The target is the putative ankyrin repeat protein RBE_0357 from Rickettsia bellii.

Target sequence: MENNISNVRIHLHRKCDVNEQDIYGKTALHYAYTKRNIDIIKILLKCPGIKICIKDNDDYTPVDLICSTISSYIASSLENKIDEVDKLGETPHYENG

Starting minibinder: DPISSVSIKELKYYGEKYSNDIINLLIQLADSDSPKEIRRIIRSIIRIAAKIIIDALAKNYGLSQKTQDRLFEIVVAAQ

This is the structural model for those sequences.
């Protein structure tokens, strides 16, 4: 997927609503966080009237998606380490009580 | 595959207490012009996301605080 700073700026100049939701209920900010495009994120956050709490069709805001977009990075960091942490001697009880 | 079983709904639920911190970091990101400052802010957001995921794992699997701290250190070291 291409980095499209110029297209975002053209979109704003043509009076397109920066908060407009697509068929999935997602705004440009939802997609900017998913793609981790810092330049587009900064442009959108500076737009007058930007709403950062619009919910998509699954009831998720762009903020909710930040954890999802980096969860694979965190999962990779942890996936092979849970066994090592258990070997360090503090295995949780399944029932926790 | 316990880590991949943490859903977006669980991330939202356990992340509620950190939502103001994330919003404040996004405001800082919008005002940042330095690549060094932008990287610092991104690392801070990743640390908060890690706390949210580890909170979810701890609840689902009964992890001790010591184990949670160790998992957090692993994510931080991977940055």
């Amino acid at each position: 997927m291409e980095n499209n700073i110029s297209n975002v700026r053209i979109h704003l100049h043509r009076k397109c609503d920066v908060n407009e939701q697509d068929i999935y209920g997602k705004t440009a900010l939802h997609y900017a966080y998913t793609k981790r495009n810092i330049d587009i994120i900064k442009i959108l956050l500076k737009c007058p009237g930007i709403k950062i709490c619009i919910k998509d069709n699954d009831d998720y805001t762009p903020v909710d998606l930040i954890c999802s977009t980096i969860s694979s990075y965190i999962a990779s960091s942890l996936e092979n380490k849970i066994d090592e942490v258990d070997k360090l001697g503090e295995t949780p009880h399944y029932e926790n009580g | 595959d316990p880590i991949s079983s943490v859903s977006i709904k669980e991330l939202k639920y356990y992340g509620e207490k950190y939502s103001n911190d994330i919003i404040n970091l996004l405001i800082q990101l919008a005002d940042s012009d330095s690549p060094k400052e932008i990287r610092r802010i991104i690392r801070s957001i990743i640390r908060i996301a890690a706390k949210i995921i580890i909170d979810a794992l701890a609840k689902n699997y009964g992890l001790s605080q010591k184990t949670q701290d160790r998992l957090f250190e692993i994510v931080v070291a991977a940055q």

Every structure and outcome here is a computed prediction, not a measurement of binding.

Problem: What do the binder edits Gly62→Glu in a loop and Lys66→Tyr and Arg70→Ala in helix 3 do?

Solution: They are predicted to be neutral. Neither design settles convincingly on the target, so there are no contacts to compare. The starting design remains the baseline, the best so far.

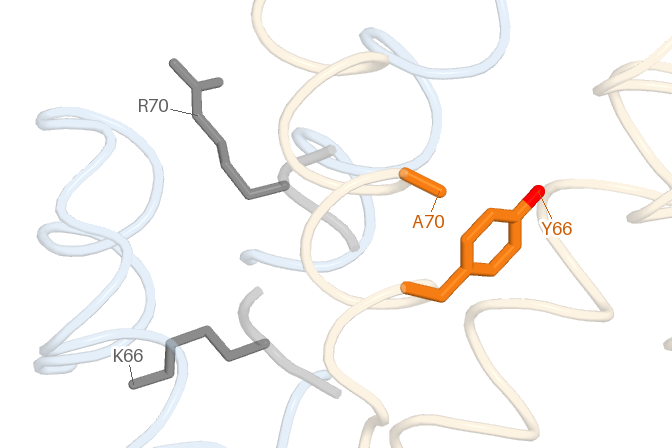
Arg70→Ala and Lys66→Tyr are overlaid with old side chains gray and new ones orange; target residues, blue elsewhere, are too distant to appear. Here and below, any dashes link polar atoms that lie close in one sampled model; only those that persist from model to model count as bonds in the text.

Problem: How do Ala30→Arg in helix 1 and the loop edits Ile3→Ser and Ser32→Thr fare?

Solution: This variant is predicted to be strongly beneficial and becomes the baseline. The binder now docks, with Arg30 against target Leu45 and Lys46, and Thr32 forming a backbone hydrogen bond with target Lys42. Ser3 has no lasting contact. Arginine's long stem may cover the leucine while its charge stays in water, though no edit is tested alone.

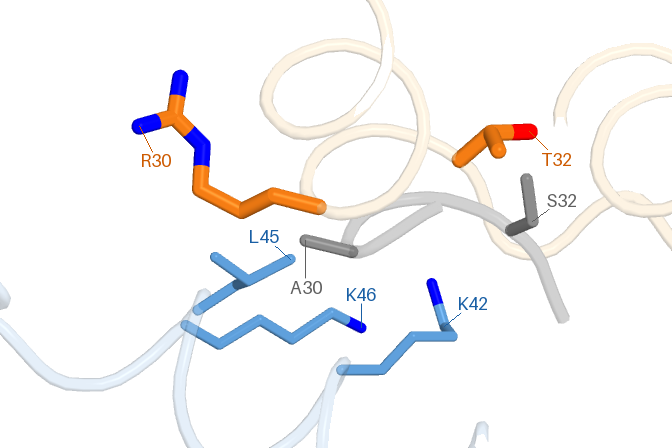
Ala30→Arg and Ser32→Thr beside target Lys42, Leu45 and Lys46.

Problem: What about Ser3→Asn, Ile8→Glu in helix 1 and Tyr61→Phe in helix 2?

Solution: The set is predicted to be deleterious and is dropped. Lacking tyrosine's hydroxyl, Phe61 loses the hydrogen bond to target Glu79 but still meets Ile82. Glu8 keeps target Tyr60 and loses Ser68, while Asn3 only grazes the target.

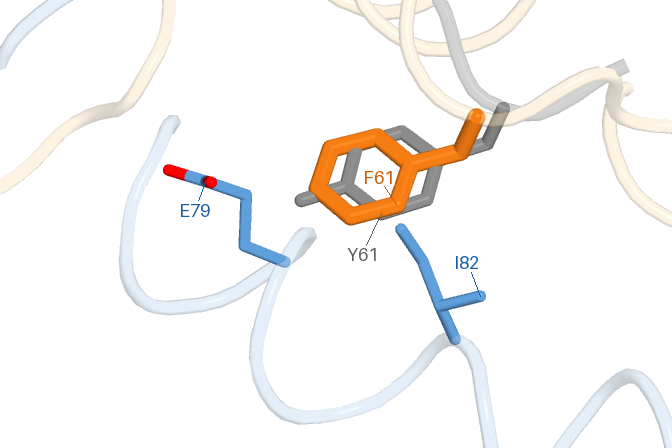
Tyr61→Phe beside target Glu79 and Ile82.

Problem: What follows from Leu29→Glu and Arg30→Phe in helix 1, with Val75→Ile in helix 3?

Solution: They are predicted to be strongly deleterious, so the baseline stays. Leu29 rests on target Lys42, Arg30 on Leu45 and Lys46, and Val75 on Leu78, but the variant has no reliable placement. Disturbing neighbors in helix 1 may loosen an anchor.

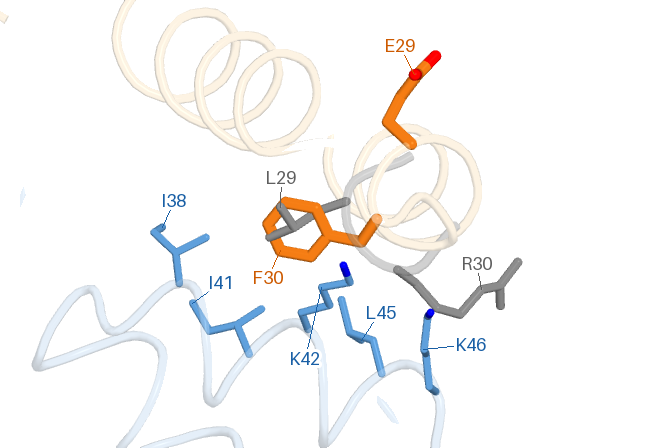
Arg30→Phe and Leu29→Glu near target Ile38, Lys42, Leu45 and Lys46.

Problem: How does the binder take Ser5→His in its opening loop, with Lys66→Glu and Arg70→Phe?

Solution: The effect is predicted to be neutral, and nothing is kept. Ser5's hydrogen bonds to target Glu79 disappear, as does Arg70's hold on target Val85 and Leu88. New packing of binder Leu57 against target Leu78 and Ile82 may compensate.

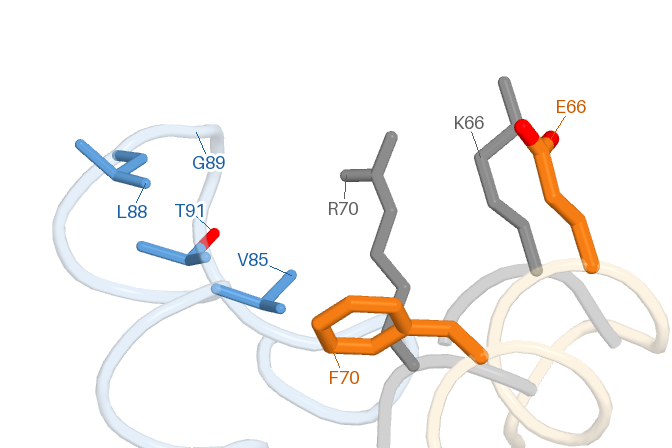
Arg70→Phe and Lys66→Glu near target Val85, Leu88 and Gly89.

Problem: What happens with Arg30→Met, plus Arg70→Tyr and Leu71→Trp in helix 3?

Solution: Predicted to be strongly deleterious, the variant is discarded. It no longer docks convincingly. In the baseline, both arginines touch the target and Leu71 fits against target Leu78 and Val85, where tryptophan may be too bulky. Losing Arg30 is another possible cause.

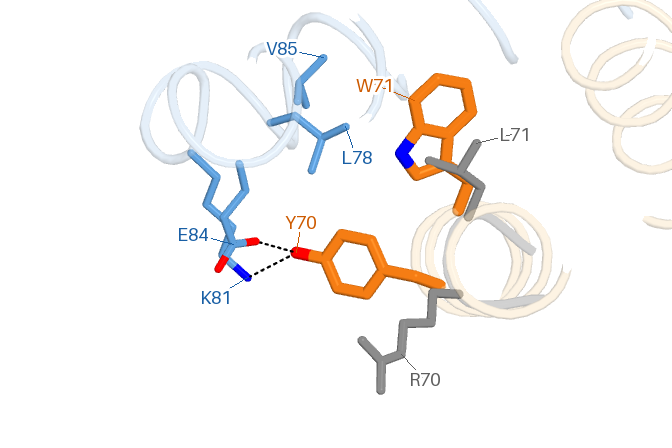
Arg70→Tyr and Leu71→Trp overlaid near target Leu78, Lys81, Glu84 and Val85.

Problem: And Ser5→His with Lys66→Tyr and Thr67→Tyr in helix 3?

Solution: These are predicted to be strongly deleterious and are left behind. No clear docking survives. Since His5 is tolerated earlier, suspicion falls on the tyrosines, especially the one replacing small Thr67, which hydrogen-bonds to target Asp86.

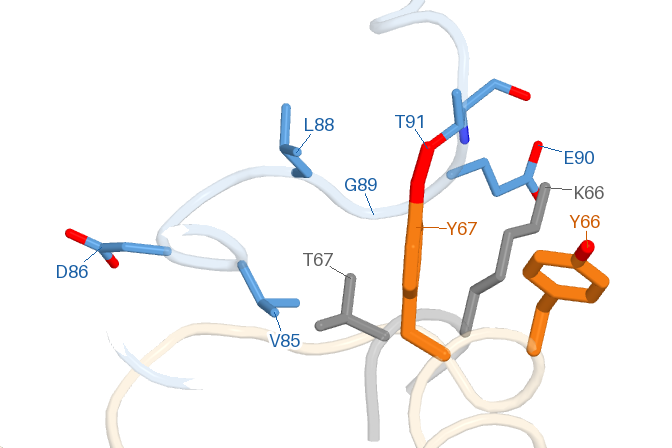
Thr67→Tyr and Lys66→Tyr near target Val85, Asp86 and Gly89.

Problem: What comes of Ser3→Pro, Ile22→Val in helix 1 and Ile53→Ala in helix 2?

Solution: The trio is predicted to be beneficial and forms the new baseline. Ala53 keeps target Ile74 and Ala75 and adds Ser71. Val22 retains target Val63 and Cys67, and Pro3 stays free. Smaller side chains may let the helices sit closer: binder Ala50 now reaches target Ile74, although Lys12 loses its salt bridge to target Asp64.

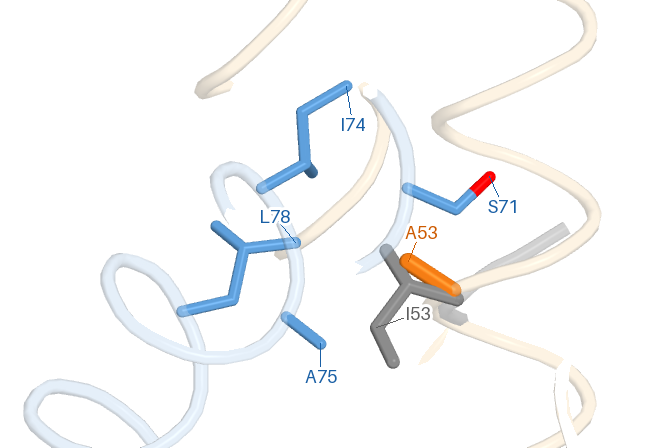
Ile53→Ala beside target Ser71, Ile74, Ala75 and Leu78.

Problem: Where do the loop edit Val6→Leu, Ile8→Lys and Arg70→Lys lead?

Solution: The result is predicted to be neutral, leaving the baseline unchanged. Position 6 still just brushes target Ala75, Lys8 loses target Ser68, and Lys70 lacks arginine's hydrogen bond to target Leu88. New backbone bonds from the opening loop to target Ser72 and Ser76 may offset this.

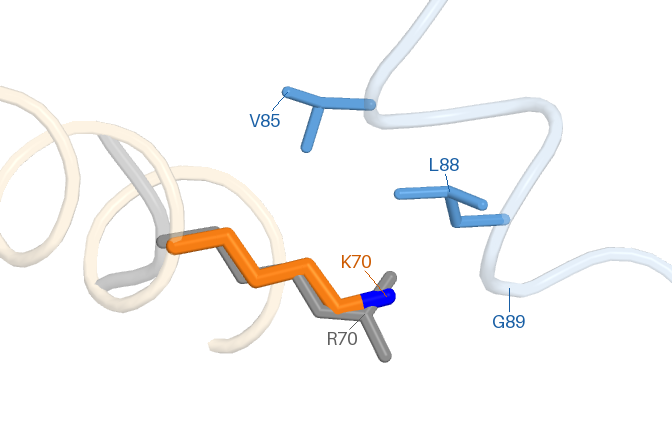
Arg70→Lys beside target Val85, Leu88 and Gly89.

Problem: How do Ser5→Leu, Ile8→Leu and, in helix 2, Ile54→Val perform?

Solution: They are predicted to be deleterious and are not kept. Leu5 gains a backbone bond to target Glu79, but Leu8 loses target Tyr60, and the shorter Val54 scarcely reaches target Leu78. Thinner hydrophobic packing is a plausible cost.

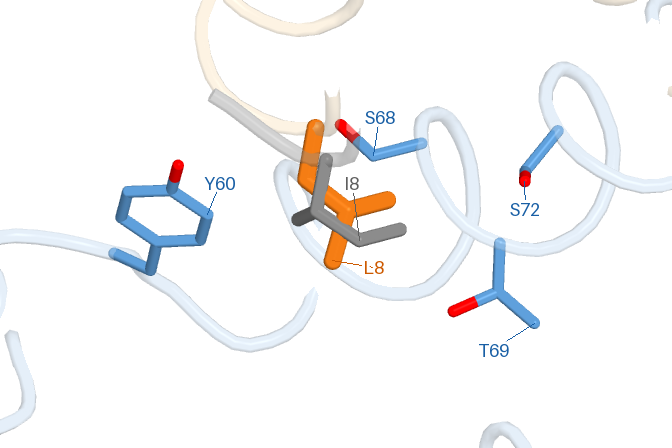
Ile8→Leu near target Tyr60, Ser68, Thr69 and Ser72.

Problem: What is the effect of Ile8→Phe, Arg30→Glu and Tyr61→Lys?

Solution: It is predicted to be strongly deleterious, and the baseline stands. The binder loses its defined position. Glutamate offers target Leu45 less hydrocarbon than arginine, and lysine lacks the ring that lies on target Glu79 and Ile82; either could matter.

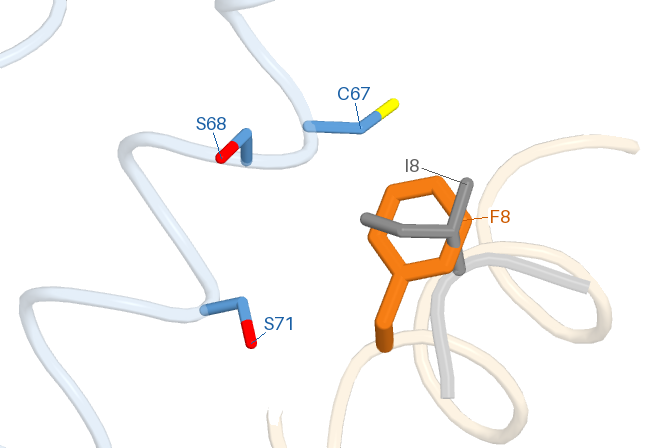
Ile8→Phe overlaid near target Cys67, Ser68 and Ser71.

Problem: What about Ser5→Asn, Leu11→Asn in helix 1 and Thr32→Phe?

Solution: This variant is predicted to be deleterious and is set aside. Leu11 covers target Ser68, Ser71 and Ser72, whereas polar Asn11 only skims Tyr60. That seems the likeliest cost, since Phe32 keeps the backbone bond to target Lys42 and position 5 has little contact to lose.

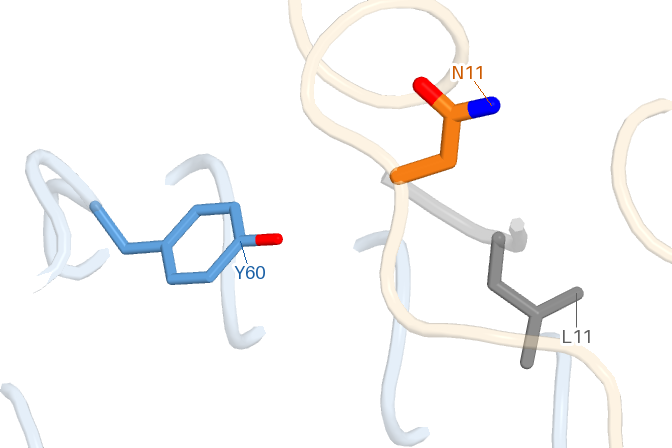
Leu11→Asn overlaid near target Tyr60.

Problem: How does helix 1 respond to Ile8→Phe, Leu11→Phe and Ile27→Arg?

Solution: The edits are predicted to be slightly beneficial and enter the baseline. Phe11 keeps the target serines and adds Ala75, while Phe8 trades target Tyr60 for Leu65 and retains Ser68. Position 27 stays out of contact. The broad rings may cover the target helix a little better.

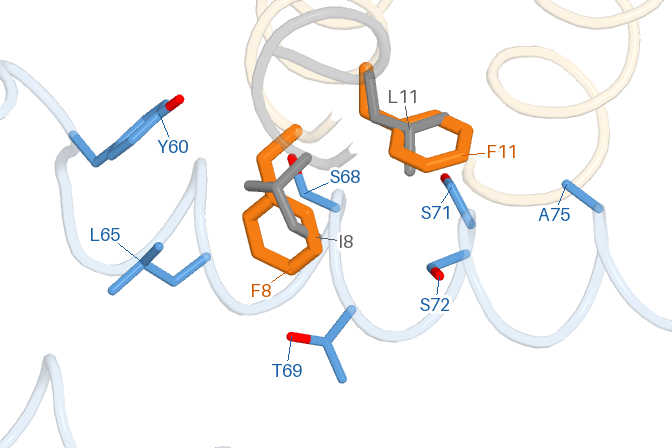
Leu11→Phe and Ile8→Phe near target Leu65, Ser68, Ser71, Ser72 and Ala75.

Problem: What do Leu26→Thr in helix 1, Ala53→Ser and Ile54→Trp bring?

Solution: They are predicted to be strongly deleterious and are dropped. Docking becomes uncertain. The original residues meet nonpolar target side chains: Leu45, Ile74 with Ala75, and Leu78, respectively. Added hydroxyls and a large indole may suit those surfaces poorly.

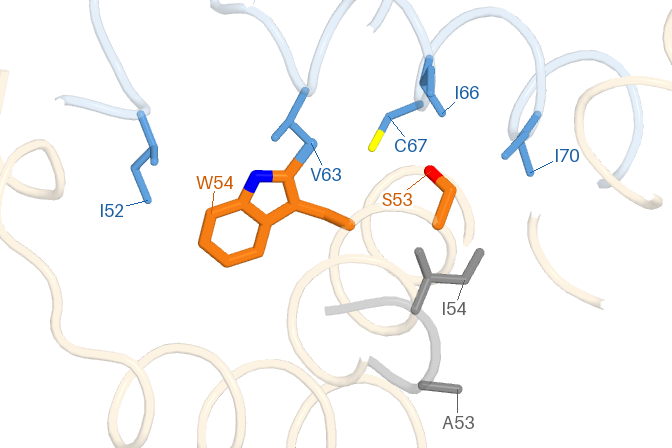
Ala53→Ser and Ile54→Trp overlaid near target Ile52, Val63, Ile66, Cys67 and Ile70.

Problem: How do the loop edit Ser4→Lys, Lys12→Ile in helix 1 and Leu71→Ile turn out?

Solution: The combination is predicted to be strongly deleterious, so the baseline holds. Lys4 loses target Ser76 and the hydrogen bond to Glu79, as Ser5 also lets go of that glutamate. Ile71 swaps target Val85 for Ile82, and Ile12 adds target Ser68. These shifts only partly explain so large a drop.

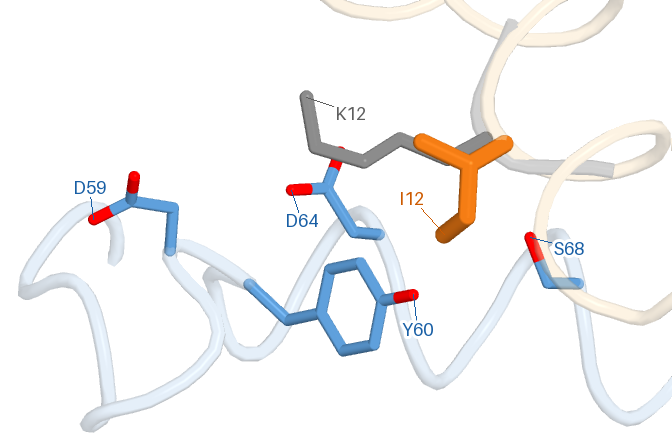
Lys12→Ile near target Asp59, Tyr60, Asp64 and Ser68.

Problem: What happens with Pro3→Ile, Phe11→Leu and, in helix 2, Asn60→Lys?

Solution: The variant is predicted to be neutral and is not adopted. Lys60 gains a salt bridge to target Glu79 and Ile3 a backbone bond to target Ser76, but Leu11 gives up target Ala75 and packing thins elsewhere. Gains and losses appear to cancel.

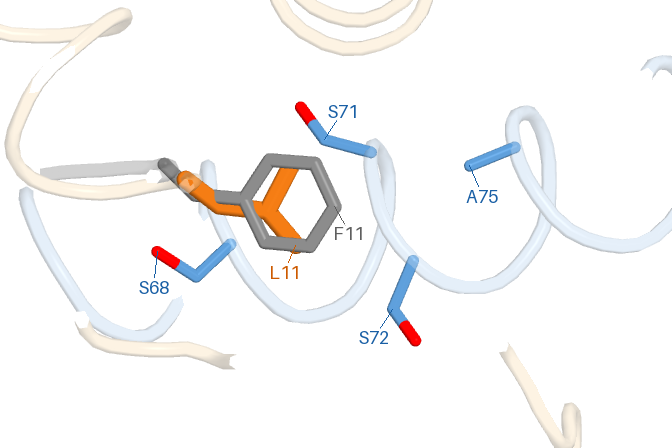
Phe11→Leu beside target Ser68, Ser71, Ser72 and Ala75.

Problem: What results from Lys12→Asn, Thr32→Lys and, in helix 2, Ala49→Ile?

Solution: They are predicted to be deleterious and are not carried forward. Asn12 trades target Asp64 for a backbone bond to Ser68, and Lys32 keeps its bond to target Lys42. Ile49 adds target Cys67 but loses the backbone bond to Ser71, perhaps because its bulk prevents a close approach.

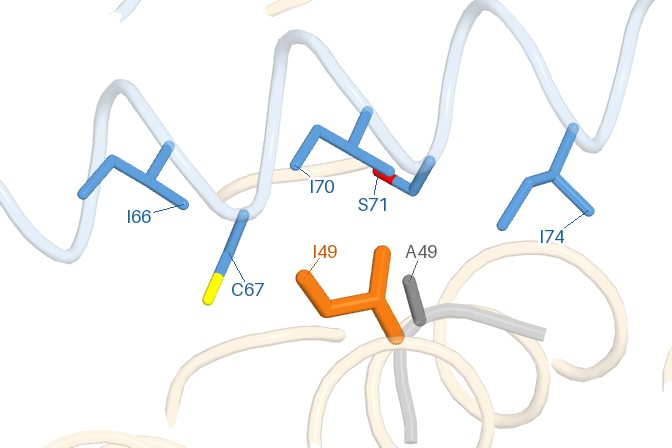
Ala49→Ile near target Cys67, Ile70, Ser71 and Ile74.

The best design overall is predicted to be far better than the start, from which it differs at Pro3, Phe8, Phe11, Val22, Arg27, Arg30, Thr32 and Ala53.

Final sequence: DPPSSVSFKEFKYYGEKYSNDVINLLRQLRDTDSPKEIRRIIRSIIRIAAKIAIDALAKNYGLSQKTQDRLFEIVVAAQ

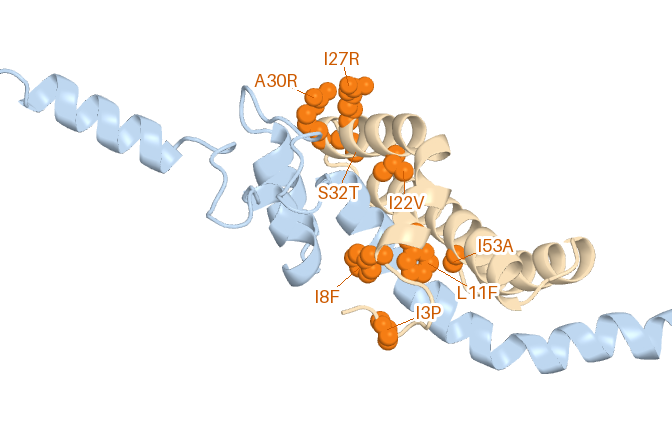
The final complex, with the target pale blue, the binder pale orange and side chains changed from the start as orange spheres.

The predictions favor a binder that matches side-chain size to this target's helices, though grouped edits leave individual roles inferred. Small Ala49 and Ala53 suit the close approach around target Ser71 and Ile74. Larger hydrophobic residues flank them: Phe8 and phenylalanine or leucine at 11 near target Ser68, and Ile54, Leu71 and Val75 around target Leu78.

At one edge, the models favor binder Leu26, Leu29 and Arg30 against target Lys42, Leu45 and Lys46, with a backbone bond from Thr32 and salt bridges from Asp33. No design lacking Arg30 docks convincingly. At the other edge, they favor hydroxyls: Ser4 and Tyr61 for target Glu79, and Thr67 for target Asp86.

Binder positions 3 and 70 look more forgiving. The predictions argue against extra bulk at 49, 67 and 71, resizing 54, and polar replacements at 11, 26 and 29.